How a nanobody meets type II secretion system protein I from Serratia marcescens

The target here is type II secretion system protein I from the bacterium Serratia marcescens; the sequence shown may be one domain of the full protein. Every structure, and every gain, loss or lack of change described below, is a computed estimate and not a laboratory measurement.

Target sequence: MRSLSAIEAKTVALWVADNQLTLLQLDPRPPTLAWHSGTTVMAGETWHWRYRGRETSDAGMRAIAIEVRRDPQDRNALVEMLTYRALP

The binder is a nanobody, a single antibody domain that recognizes its partner mainly through three loops, CDR1, CDR2 and CDR3. Its residues, like the target's, are numbered sequentially along the chain shown, not by an antibody numbering scheme.

Starting nanobody: QVQLQESGGGLVQAGGSLRLSCVASGRISSNNLNVWFRQAPGKERKFVAAIGPSLTVYAESVKGRFTISRDNAKNTVHLQMNSLKPEDTAVYYCHSLDPESKEQYWGKGTQVTVSS

Folding the sequences together gives this model.
Amino acid sequence: MRSLSAIEAKTVALWVADNQLTLLQLDPRPPTLAWHSGTTVMAGETWHWRYRGRETSDAGMRAIAIEVRRDPQDRNALVEMLTYRALP
Amino acid sequence: QVQLQESGGGLVQAGGSLRLSCVASGRISSNNLNVWFRQAPGKERKFVAAIGPSLTVYAESVKGRFTISRDNAKNTVHLQMNSLKPEDTAVYYCHSLDPESKEQYWGKGTQVTVSS
């Protein structure tokens, strides 16, 4: 089994985050403020993601924080990002 | 066979701007994740910015100064670099992940040099 290099792993982790955001945009329910966790298999490895909604100063807008890790026990996520979604 | 070619690098004074382009020679889907990395002399290659179907993300050191964009009709990804600093001096690499084939493609890099 071939290991991904650190740069290859960063790119796959970014893709995992993008994939989760795409799925969240298809769900009419905005994400809650609690962490939601799961996995995605990509490039022969299991990637561990979690996301949550965060309140903003704009009641019509919700922030989404998402993290992706190769090892779920890692202190630091390989990808950490914040994006925004309009509320219905 | 996808090949990536960067252009738009060069020498610029601090505070100036450059626009990098990355052109793909083969089919590159709008579903690909496209990334810019950079490598400063004596340092490891580092993430700069990424654009995918749903996300646009920047390294903290470039937020507010750099903008990544994609022109799907032209198979081209751009990096607009404004308010350049000497710390931005590096070789900039274009990178693409095809989620269907799982293949990753790299360009050969373009040099950006920012003088004081």

In the modeled complex, the starting nanobody sits mostly on helical residues of the target, from Ile7 to Gln25, and also reaches Met42 and Met81 in strands. From CDR1, Leu33 lies against the target's Thr11, Leu14 and Trp15. From CDR2, Ser54 and Leu55 meet the stretch around Asp18, Leu21 and Thr22, while Leu55 and Val57 touch Met81. From CDR3, His95 hydrogen-bonds to Thr11, Leu97 rests among Thr11, Trp15 and Met42, Pro99 meets Trp15, Lys102 meets Met42, and Gln104 lies against Glu8. The nanobody's framework takes part too: Phe37, Arg45 and Trp106 contact Ile7, and Phe47 contacts Lys10 and Leu14. Each mutant below is compared with the best design so far, which at the outset is this one.

Once p.Leu33Phe is in the sequence, affinity is predicted to be far lower. Leu33 in CDR1 begins in contact with the target's Thr11, Leu14 and Trp15. With phenylalanine there, the model no longer finds a placement of the nanobody that can be trusted. Both side chains are oily, so the likelier problem is the size and shape of the ring. The mutation is dropped.

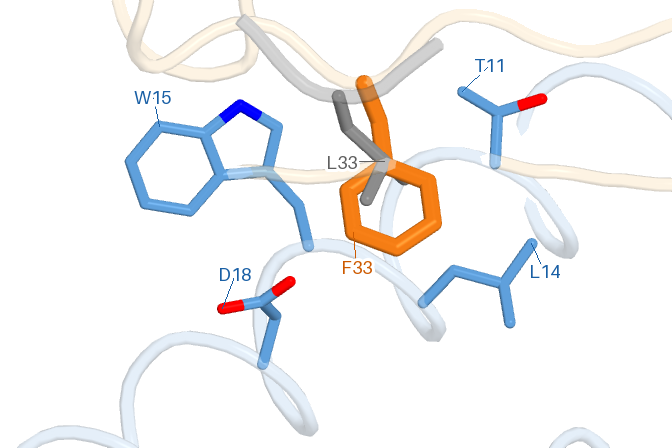
Close-up of p.Leu33Phe near target residues Thr11, Leu14, Trp15 and Asp18, with the old side chain gray, the new one orange and the target's residues blue. In every panel, a dashed line is a polar contact in that particular model; a bond that most other predictions lack is treated as absent in the text.

Modeling suggests that p.Gly52Phe, versus the best design so far, greatly loosens binding to the target. Gly52 is in CDR2, where it makes only slight contact with the target's Asp18. Phenylalanine leaves the complex without a dependable predicted arrangement. Glycine has no side chain, so a large ring may simply need more room than this spot offers. The starting design stays in place.

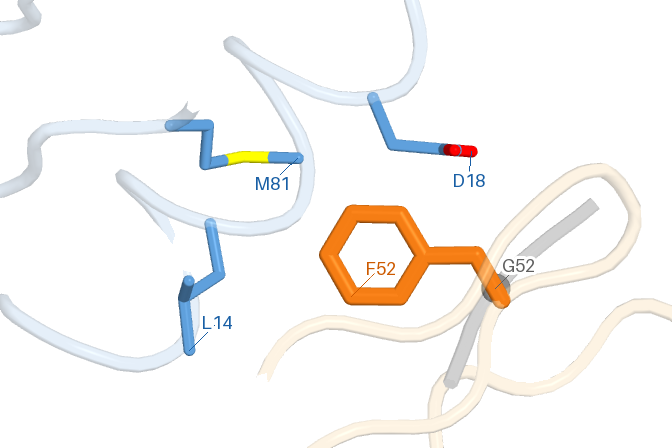
Close-up of p.Gly52Phe near target residues Leu14, Asp18 and Met81.

The binder bearing p.Ile28Thr is expected to stick to the target better than the best design so far. Position 28 is in CDR1, and neither isoleucine nor threonine there makes a lasting contact with the target. The mutation trades an oily side chain for a smaller, polar one, but the contacts do not explain the gain. Thr28 is carried forward.

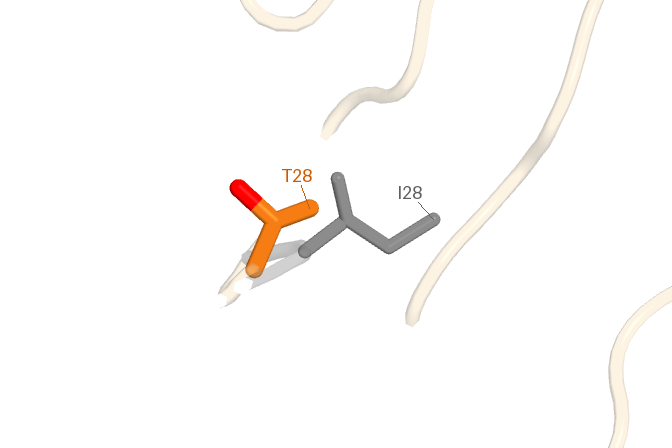
Close-up of p.Ile28Thr, with no target residue close enough to be drawn.

Predicted outcome of p.Gln104Glu: the complex with the target is strongly destabilized. Gln104 in CDR3 lies against the target's Glu8. The mutation keeps the side chain's size nearly the same but gives it a negative charge, and the modeled position of the nanobody becomes unreliable. Repulsion between two acidic side chains is a reasonable inference. Gln104 is kept.

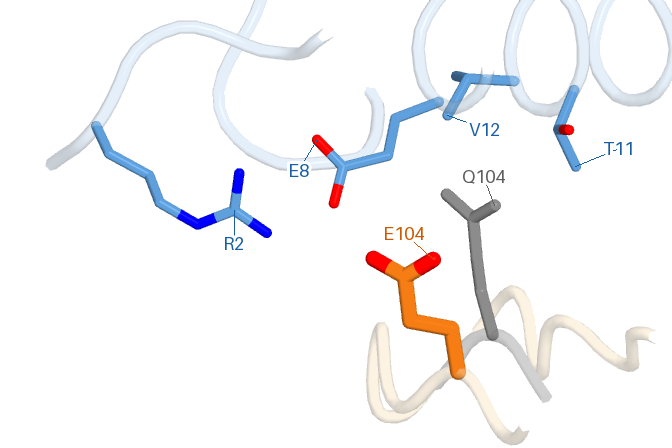
Close-up of p.Gln104Glu near target residues Arg2, Glu8, Thr11 and Val12.

Once p.Gly52Ser is in the sequence, affinity is predicted to be far lower. This is again the CDR2 glycine that only grazes the target's Asp18. Serine is small and polar, quite unlike phenylalanine, yet here too the model cannot settle the nanobody on the target with any assurance. Perhaps even a small side chain is too much at this position. Gly52 remains.

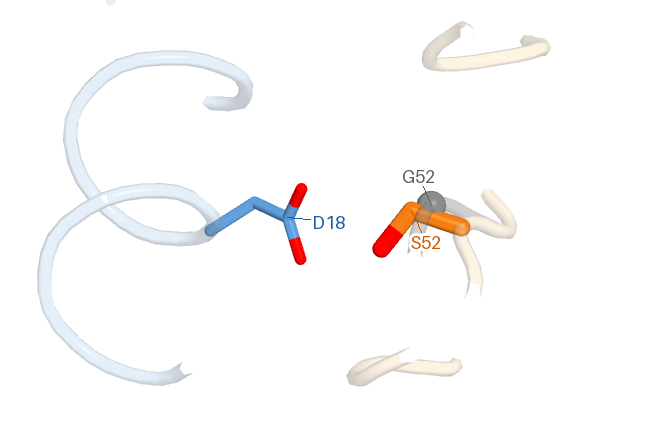
Close-up of p.Gly52Ser near target residue Asp18.

Modeling suggests that p.Leu97Arg, versus the best design so far, greatly loosens binding to the target. Leu97 in CDR3 sits against Thr11, Trp15 and Met42 of the target. Arginine is long and positively charged, and with it no convincing complex emerges. A charge probably fits poorly among the largely oily surfaces of Trp15 and Met42. Leu97 is retained.

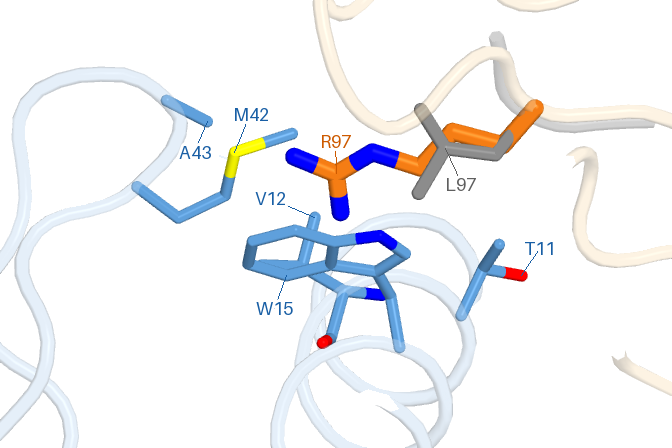
Close-up of p.Leu97Arg, laid onto the earlier design's pose, near target residues Thr11, Val12, Trp15, Met42 and Ala43.

The binder bearing p.Ser54Gly is expected to stick to the target far worse than the best design so far. Ser54 in CDR2 is busy: its backbone hydrogen-bonds to the target's Asp18, while its side chain touches Leu21 and hydrogen-bonds to Thr22 and Gln25. Glycine has no hydroxyl group with which to make those side-chain bonds, and their loss may be why the predicted complex is no longer well defined. Ser54 stays.

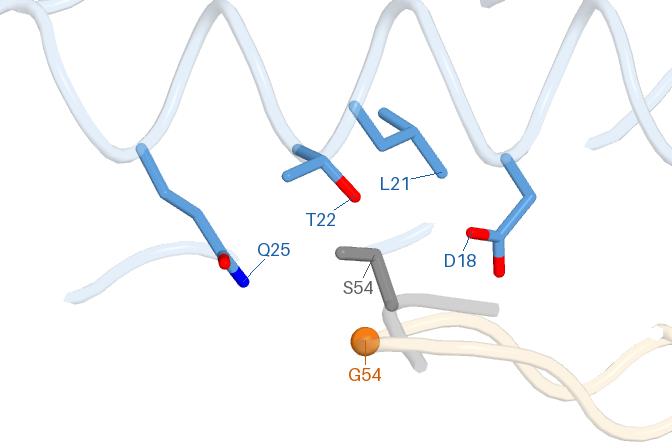
Close-up of p.Ser54Gly, laid onto the earlier design's pose, near target residues Asp18, Leu21, Thr22 and Gln25.

Predicted outcome of p.Gln104Phe: the complex with the target is stabilized. Gln104 in CDR3 touches only the target's Glu8, whereas Phe104 reaches Leu4, Glu8, Thr11 and Val12. Elsewhere in the nanobody, Ser54 now also contacts Thr22, and Leu97 contacts Val12. The likely benefit is a larger, oily side chain set against Leu4 and Val12. The mutant becomes the best design so far, carrying Thr28 and Phe104.

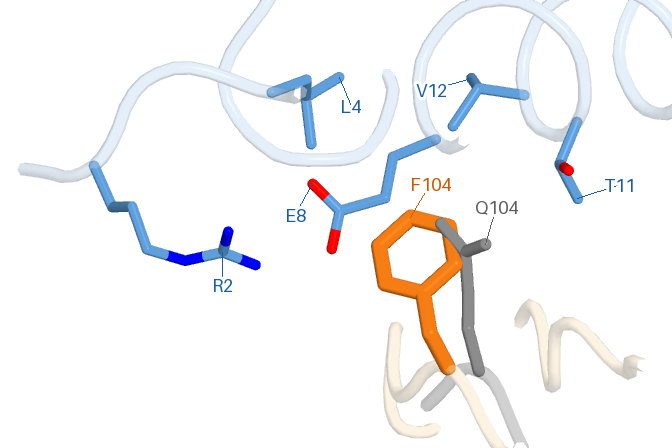
Close-up of p.Gln104Phe near target residues Arg2, Leu4, Glu8, Thr11 and Val12.

Once p.Leu97Phe is in the sequence, affinity is predicted to be higher. Leu97 in CDR3 touches the target's Thr11, Val12, Trp15 and Met42, and Phe97 touches the same residues. The set of partners therefore does not account for the gain. A bigger, aromatic surface may fill the same site more fully, which would also fit with the poor showing of charged arginine here. Phe97 joins the best design so far.

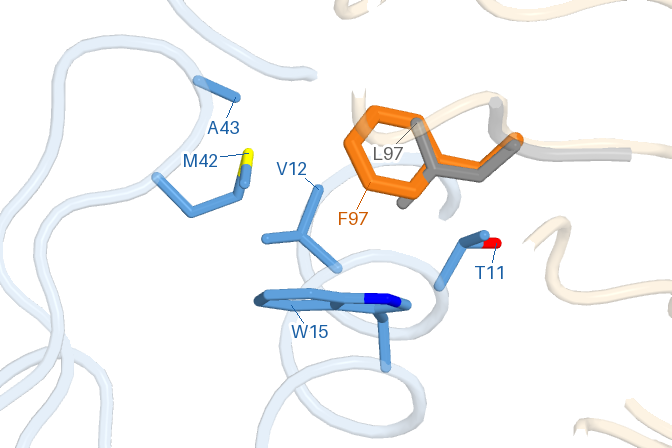
Close-up of p.Leu97Phe near target residues Thr11, Val12, Trp15, Met42 and Ala43.

Modeling suggests that p.Ser54Tyr, versus the best design so far, greatly loosens binding to the target. In CDR2, Tyr54 keeps the backbone hydrogen bond to the target's Asp18 and still touches Leu21 and Gln25. It loses contact with Thr22, along with serine's hydrogen bonds to Thr22 and Gln25. The bulky ring apparently cannot stand in for a small hydroxyl-bearing side chain. Ser54 is kept.

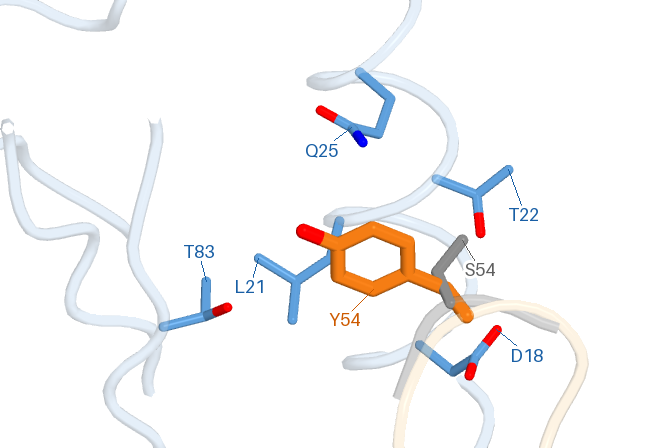
Close-up of p.Ser54Tyr near target residues Asp18, Leu21, Thr22, Gln25 and Thr83.

The binder bearing p.Gly52Arg is expected to stick to the target far worse than the best design so far. On paper, Arg52 in CDR2 gains a good deal: contact with the target's Trp15 and a salt bridge with Asp18, where glycine had only a passing touch. But neighboring Ser54 loses its backbone hydrogen bond to Asp18 and its contact with Leu21, and Leu55 loses Ala17. The new side chain seems to cost more than it brings, presumably because of its bulk. Gly52 remains.

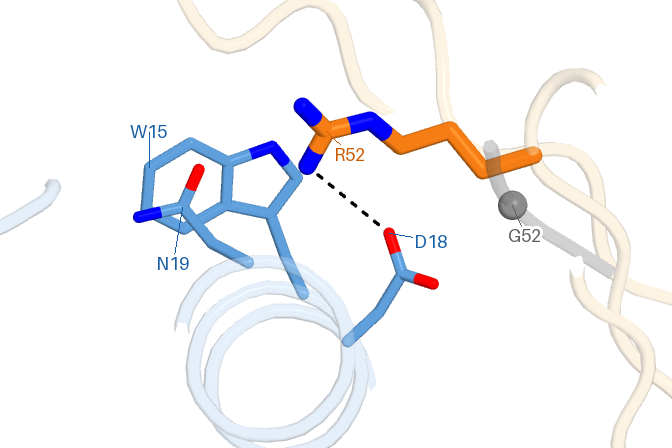
Close-up of p.Gly52Arg near target residues Trp15, Asp18 and Asn19.

Predicted outcome of p.Pro99Val: the complex with the target is left about as stable as before. Pro99 in CDR3 rests against the target's Trp15; Val99 does the same and adds Met42. Both side chains are modest in size and oily, which may be why they are interchangeable, and the extra contact brings no clear gain. Pro99 is kept.

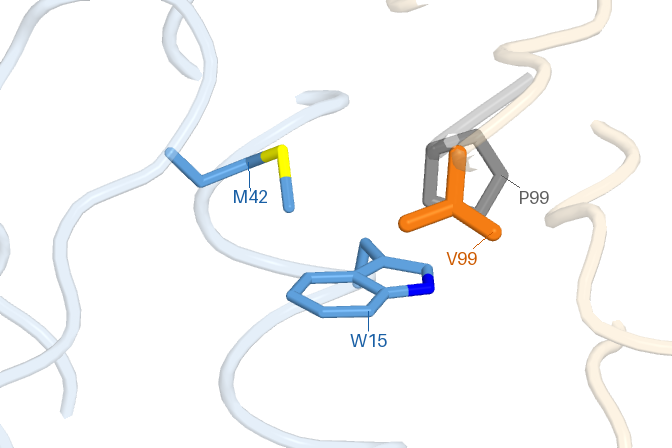
Close-up of p.Pro99Val near target residues Trp15 and Met42.

Once p.Asn31Gln is in the sequence, affinity is predicted to be about unchanged. Asn31 in CDR1 only brushes the target's Trp15, and so does Gln31. The two side chains share the same chemistry and differ slightly in length, so a neutral result is unsurprising at the rim of the contact. The best design so far keeps Asn31.

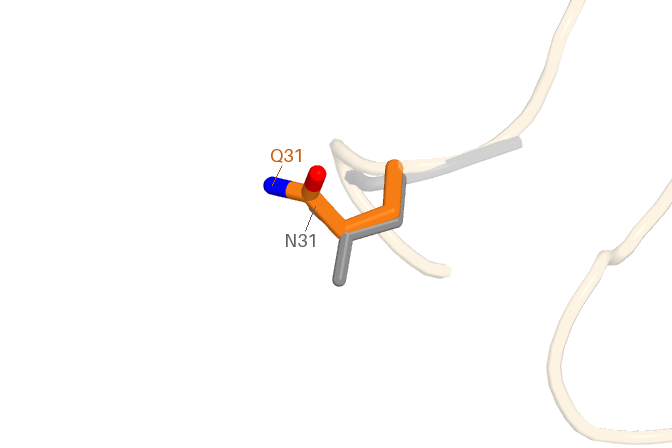
Close-up of p.Asn31Gln, with no target residue close enough to be drawn.

Modeling suggests that p.Phe104His, versus the best design so far, loosens binding to the target. In CDR3, Phe104 touches the target's Leu4, Glu8, Thr11 and Val12, while His104 holds on only to Glu8. Trp106 of the nanobody gains a hydrogen bond to Glu8, but this does not make up the difference. Histidine is also a ring, but a smaller and more polar one, probably less suited to Leu4 and Val12. Phe104 stays.

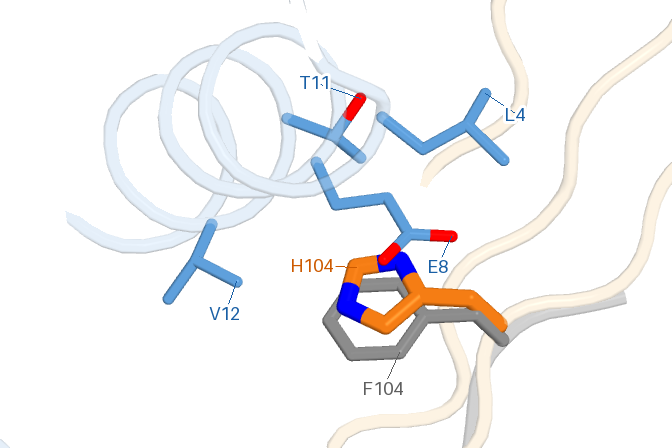
Close-up of p.Phe104His near target residues Leu4, Glu8, Thr11 and Val12.

The binder bearing p.Pro53Arg is expected to stick to the target better than the best design so far. Pro53 in CDR2 scarcely meets the target's Asp18 and Thr22. Arg53 makes a backbone hydrogen bond to Asp18 and settles against Thr22. Elsewhere, the backbone of Asn31 gains a hydrogen bond to Trp15 and Pro99 gains Met42, while Val57 gives up Leu14. A positive charge near acidic Asp18 may help as well, though no salt bridge is seen. Arg53 is carried forward.

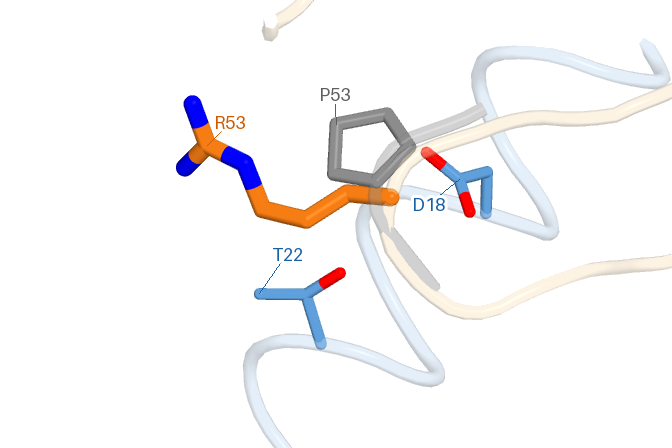
Close-up of p.Pro53Arg near target residues Asp18 and Thr22.

Predicted outcome of p.Leu55Ile: the complex with the target is left about as stable as before. Leu55 in CDR2 touches the target's Leu14, Ala17, Asp18 and Met81 and makes a backbone hydrogen bond to Asp18. Ile55 keeps all of this except the contact with Ala17. The two side chains are equally oily and alike in size, which fits the neutral result. Leu55 is kept.

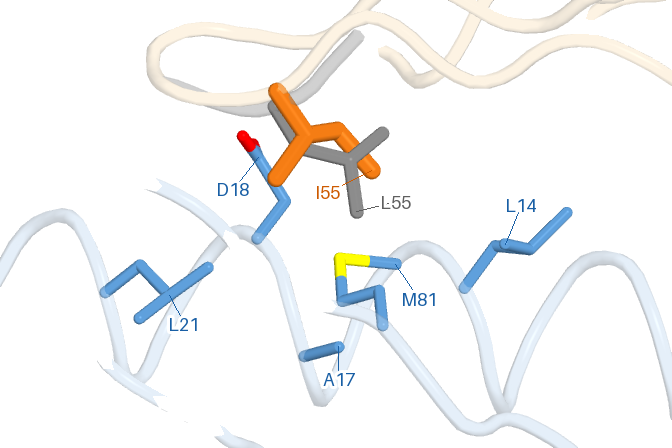
Close-up of p.Leu55Ile near target residues Leu14, Ala17, Asp18, Leu21 and Met81.

Once p.Asn31Met is in the sequence, affinity is predicted to be about unchanged. In CDR1, the backbone hydrogen bond from Asn31 to the target's Trp15 disappears, and Met31 makes no lasting contact of its own. Val57, in CDR2, regains Leu14, which may offset the loss. Asn31 stays in the best design so far.

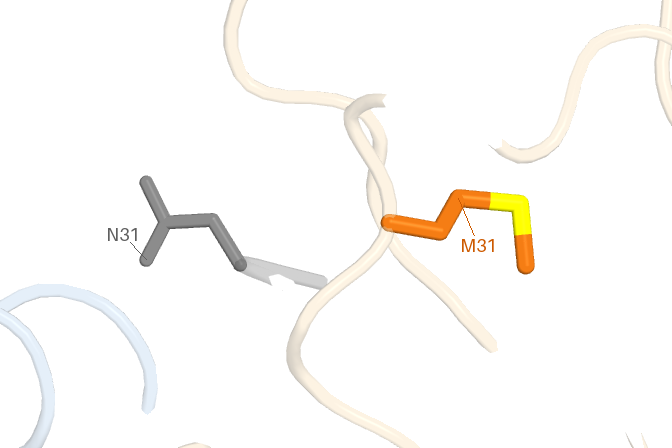
Close-up of p.Asn31Met, with the old binder laid onto the new pose and no target residue close enough to be drawn.

Modeling suggests that p.Gly52His, versus the best design so far, greatly loosens binding to the target. His52 in CDR2 gains contact with the target's Trp15 and Asp18, including a hydrogen bond to Asp18. In exchange, the backbone hydrogen bonds from Arg53 and Ser54 to Asp18, and from Asn31 to Trp15, all vanish. As with arginine here, an added side chain appears to displace better contacts nearby. Gly52 is kept.

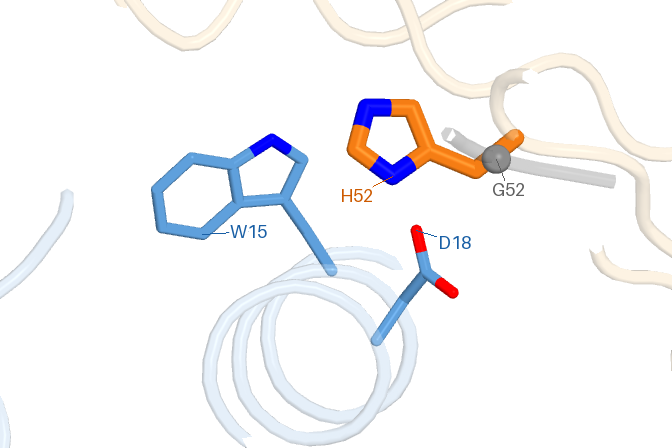
Close-up of p.Gly52His near target residues Trp15 and Asp18.

The overall best is therefore the mutant that combines p.Ile28Thr + p.Pro53Arg + p.Leu97Phe + p.Gln104Phe. It is predicted to bind far better than the starting nanobody, and its modeled interface is a confident one. Whether it binds in reality is unknown.

Final nanobody: QVQLQESGGGLVQAGGSLRLSCVASGRTSSNNLNVWFRQAPGKERKFVAAIGRSLTVYAESVKGRFTISRDNAKNTVHLQMNSLKPEDTAVYYCHSFDPESKEFYWGKGTQVTVSS

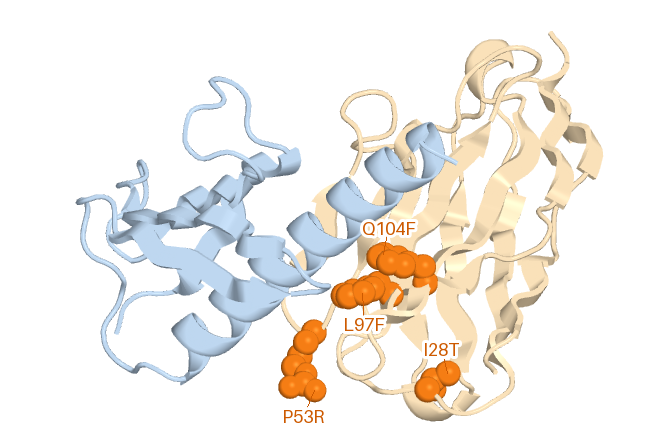
The whole final complex, with the target in pale blue, the binder in pale orange and the side chains that differ from the start as orange spheres.

Taken together, the predictions favor a binder that offers this target oily surface on one side and small, well-placed polar groups on the other. The oily side faces the target's Thr11, Val12, Trp15 and Met42. CDR3 position 97 favors a large hydrophobic side chain there, with phenylalanine ahead of leucine and arginine strongly disfavored. Position 104, near Glu8 and Val12, also favors phenylalanine: glutamine and histidine are predicted to be weaker, and acidic glutamate fares very badly against the starting glutamine. At position 33 in CDR1, leucine is favored and phenylalanine is not, so a larger ring is no universal remedy.

The polar side lies around the target's Asp18, Thr22 and Gln25, and CDR2 serves it. Position 54 favors serine, small and able to hydrogen-bond; both removing its side chain and replacing it with a bulky ring are predicted to be very costly. Position 53 favors arginine over proline. Position 52 should stay glycine, since phenylalanine, serine, arginine and histidine all do much worse, even when they make new contacts with Asp18. A new bond is worth little if it costs its neighbors theirs.

Other positions are more forgiving. Position 55 accepts leucine or isoleucine, position 99 proline or valine, and position 31 asparagine, glutamine or methionine, with little predicted difference. Threonine at position 28 is favored over isoleucine for reasons the contacts do not reveal. What to avoid, then, is an acidic group facing Glu8, a charge at position 97, and any side chain at position 52.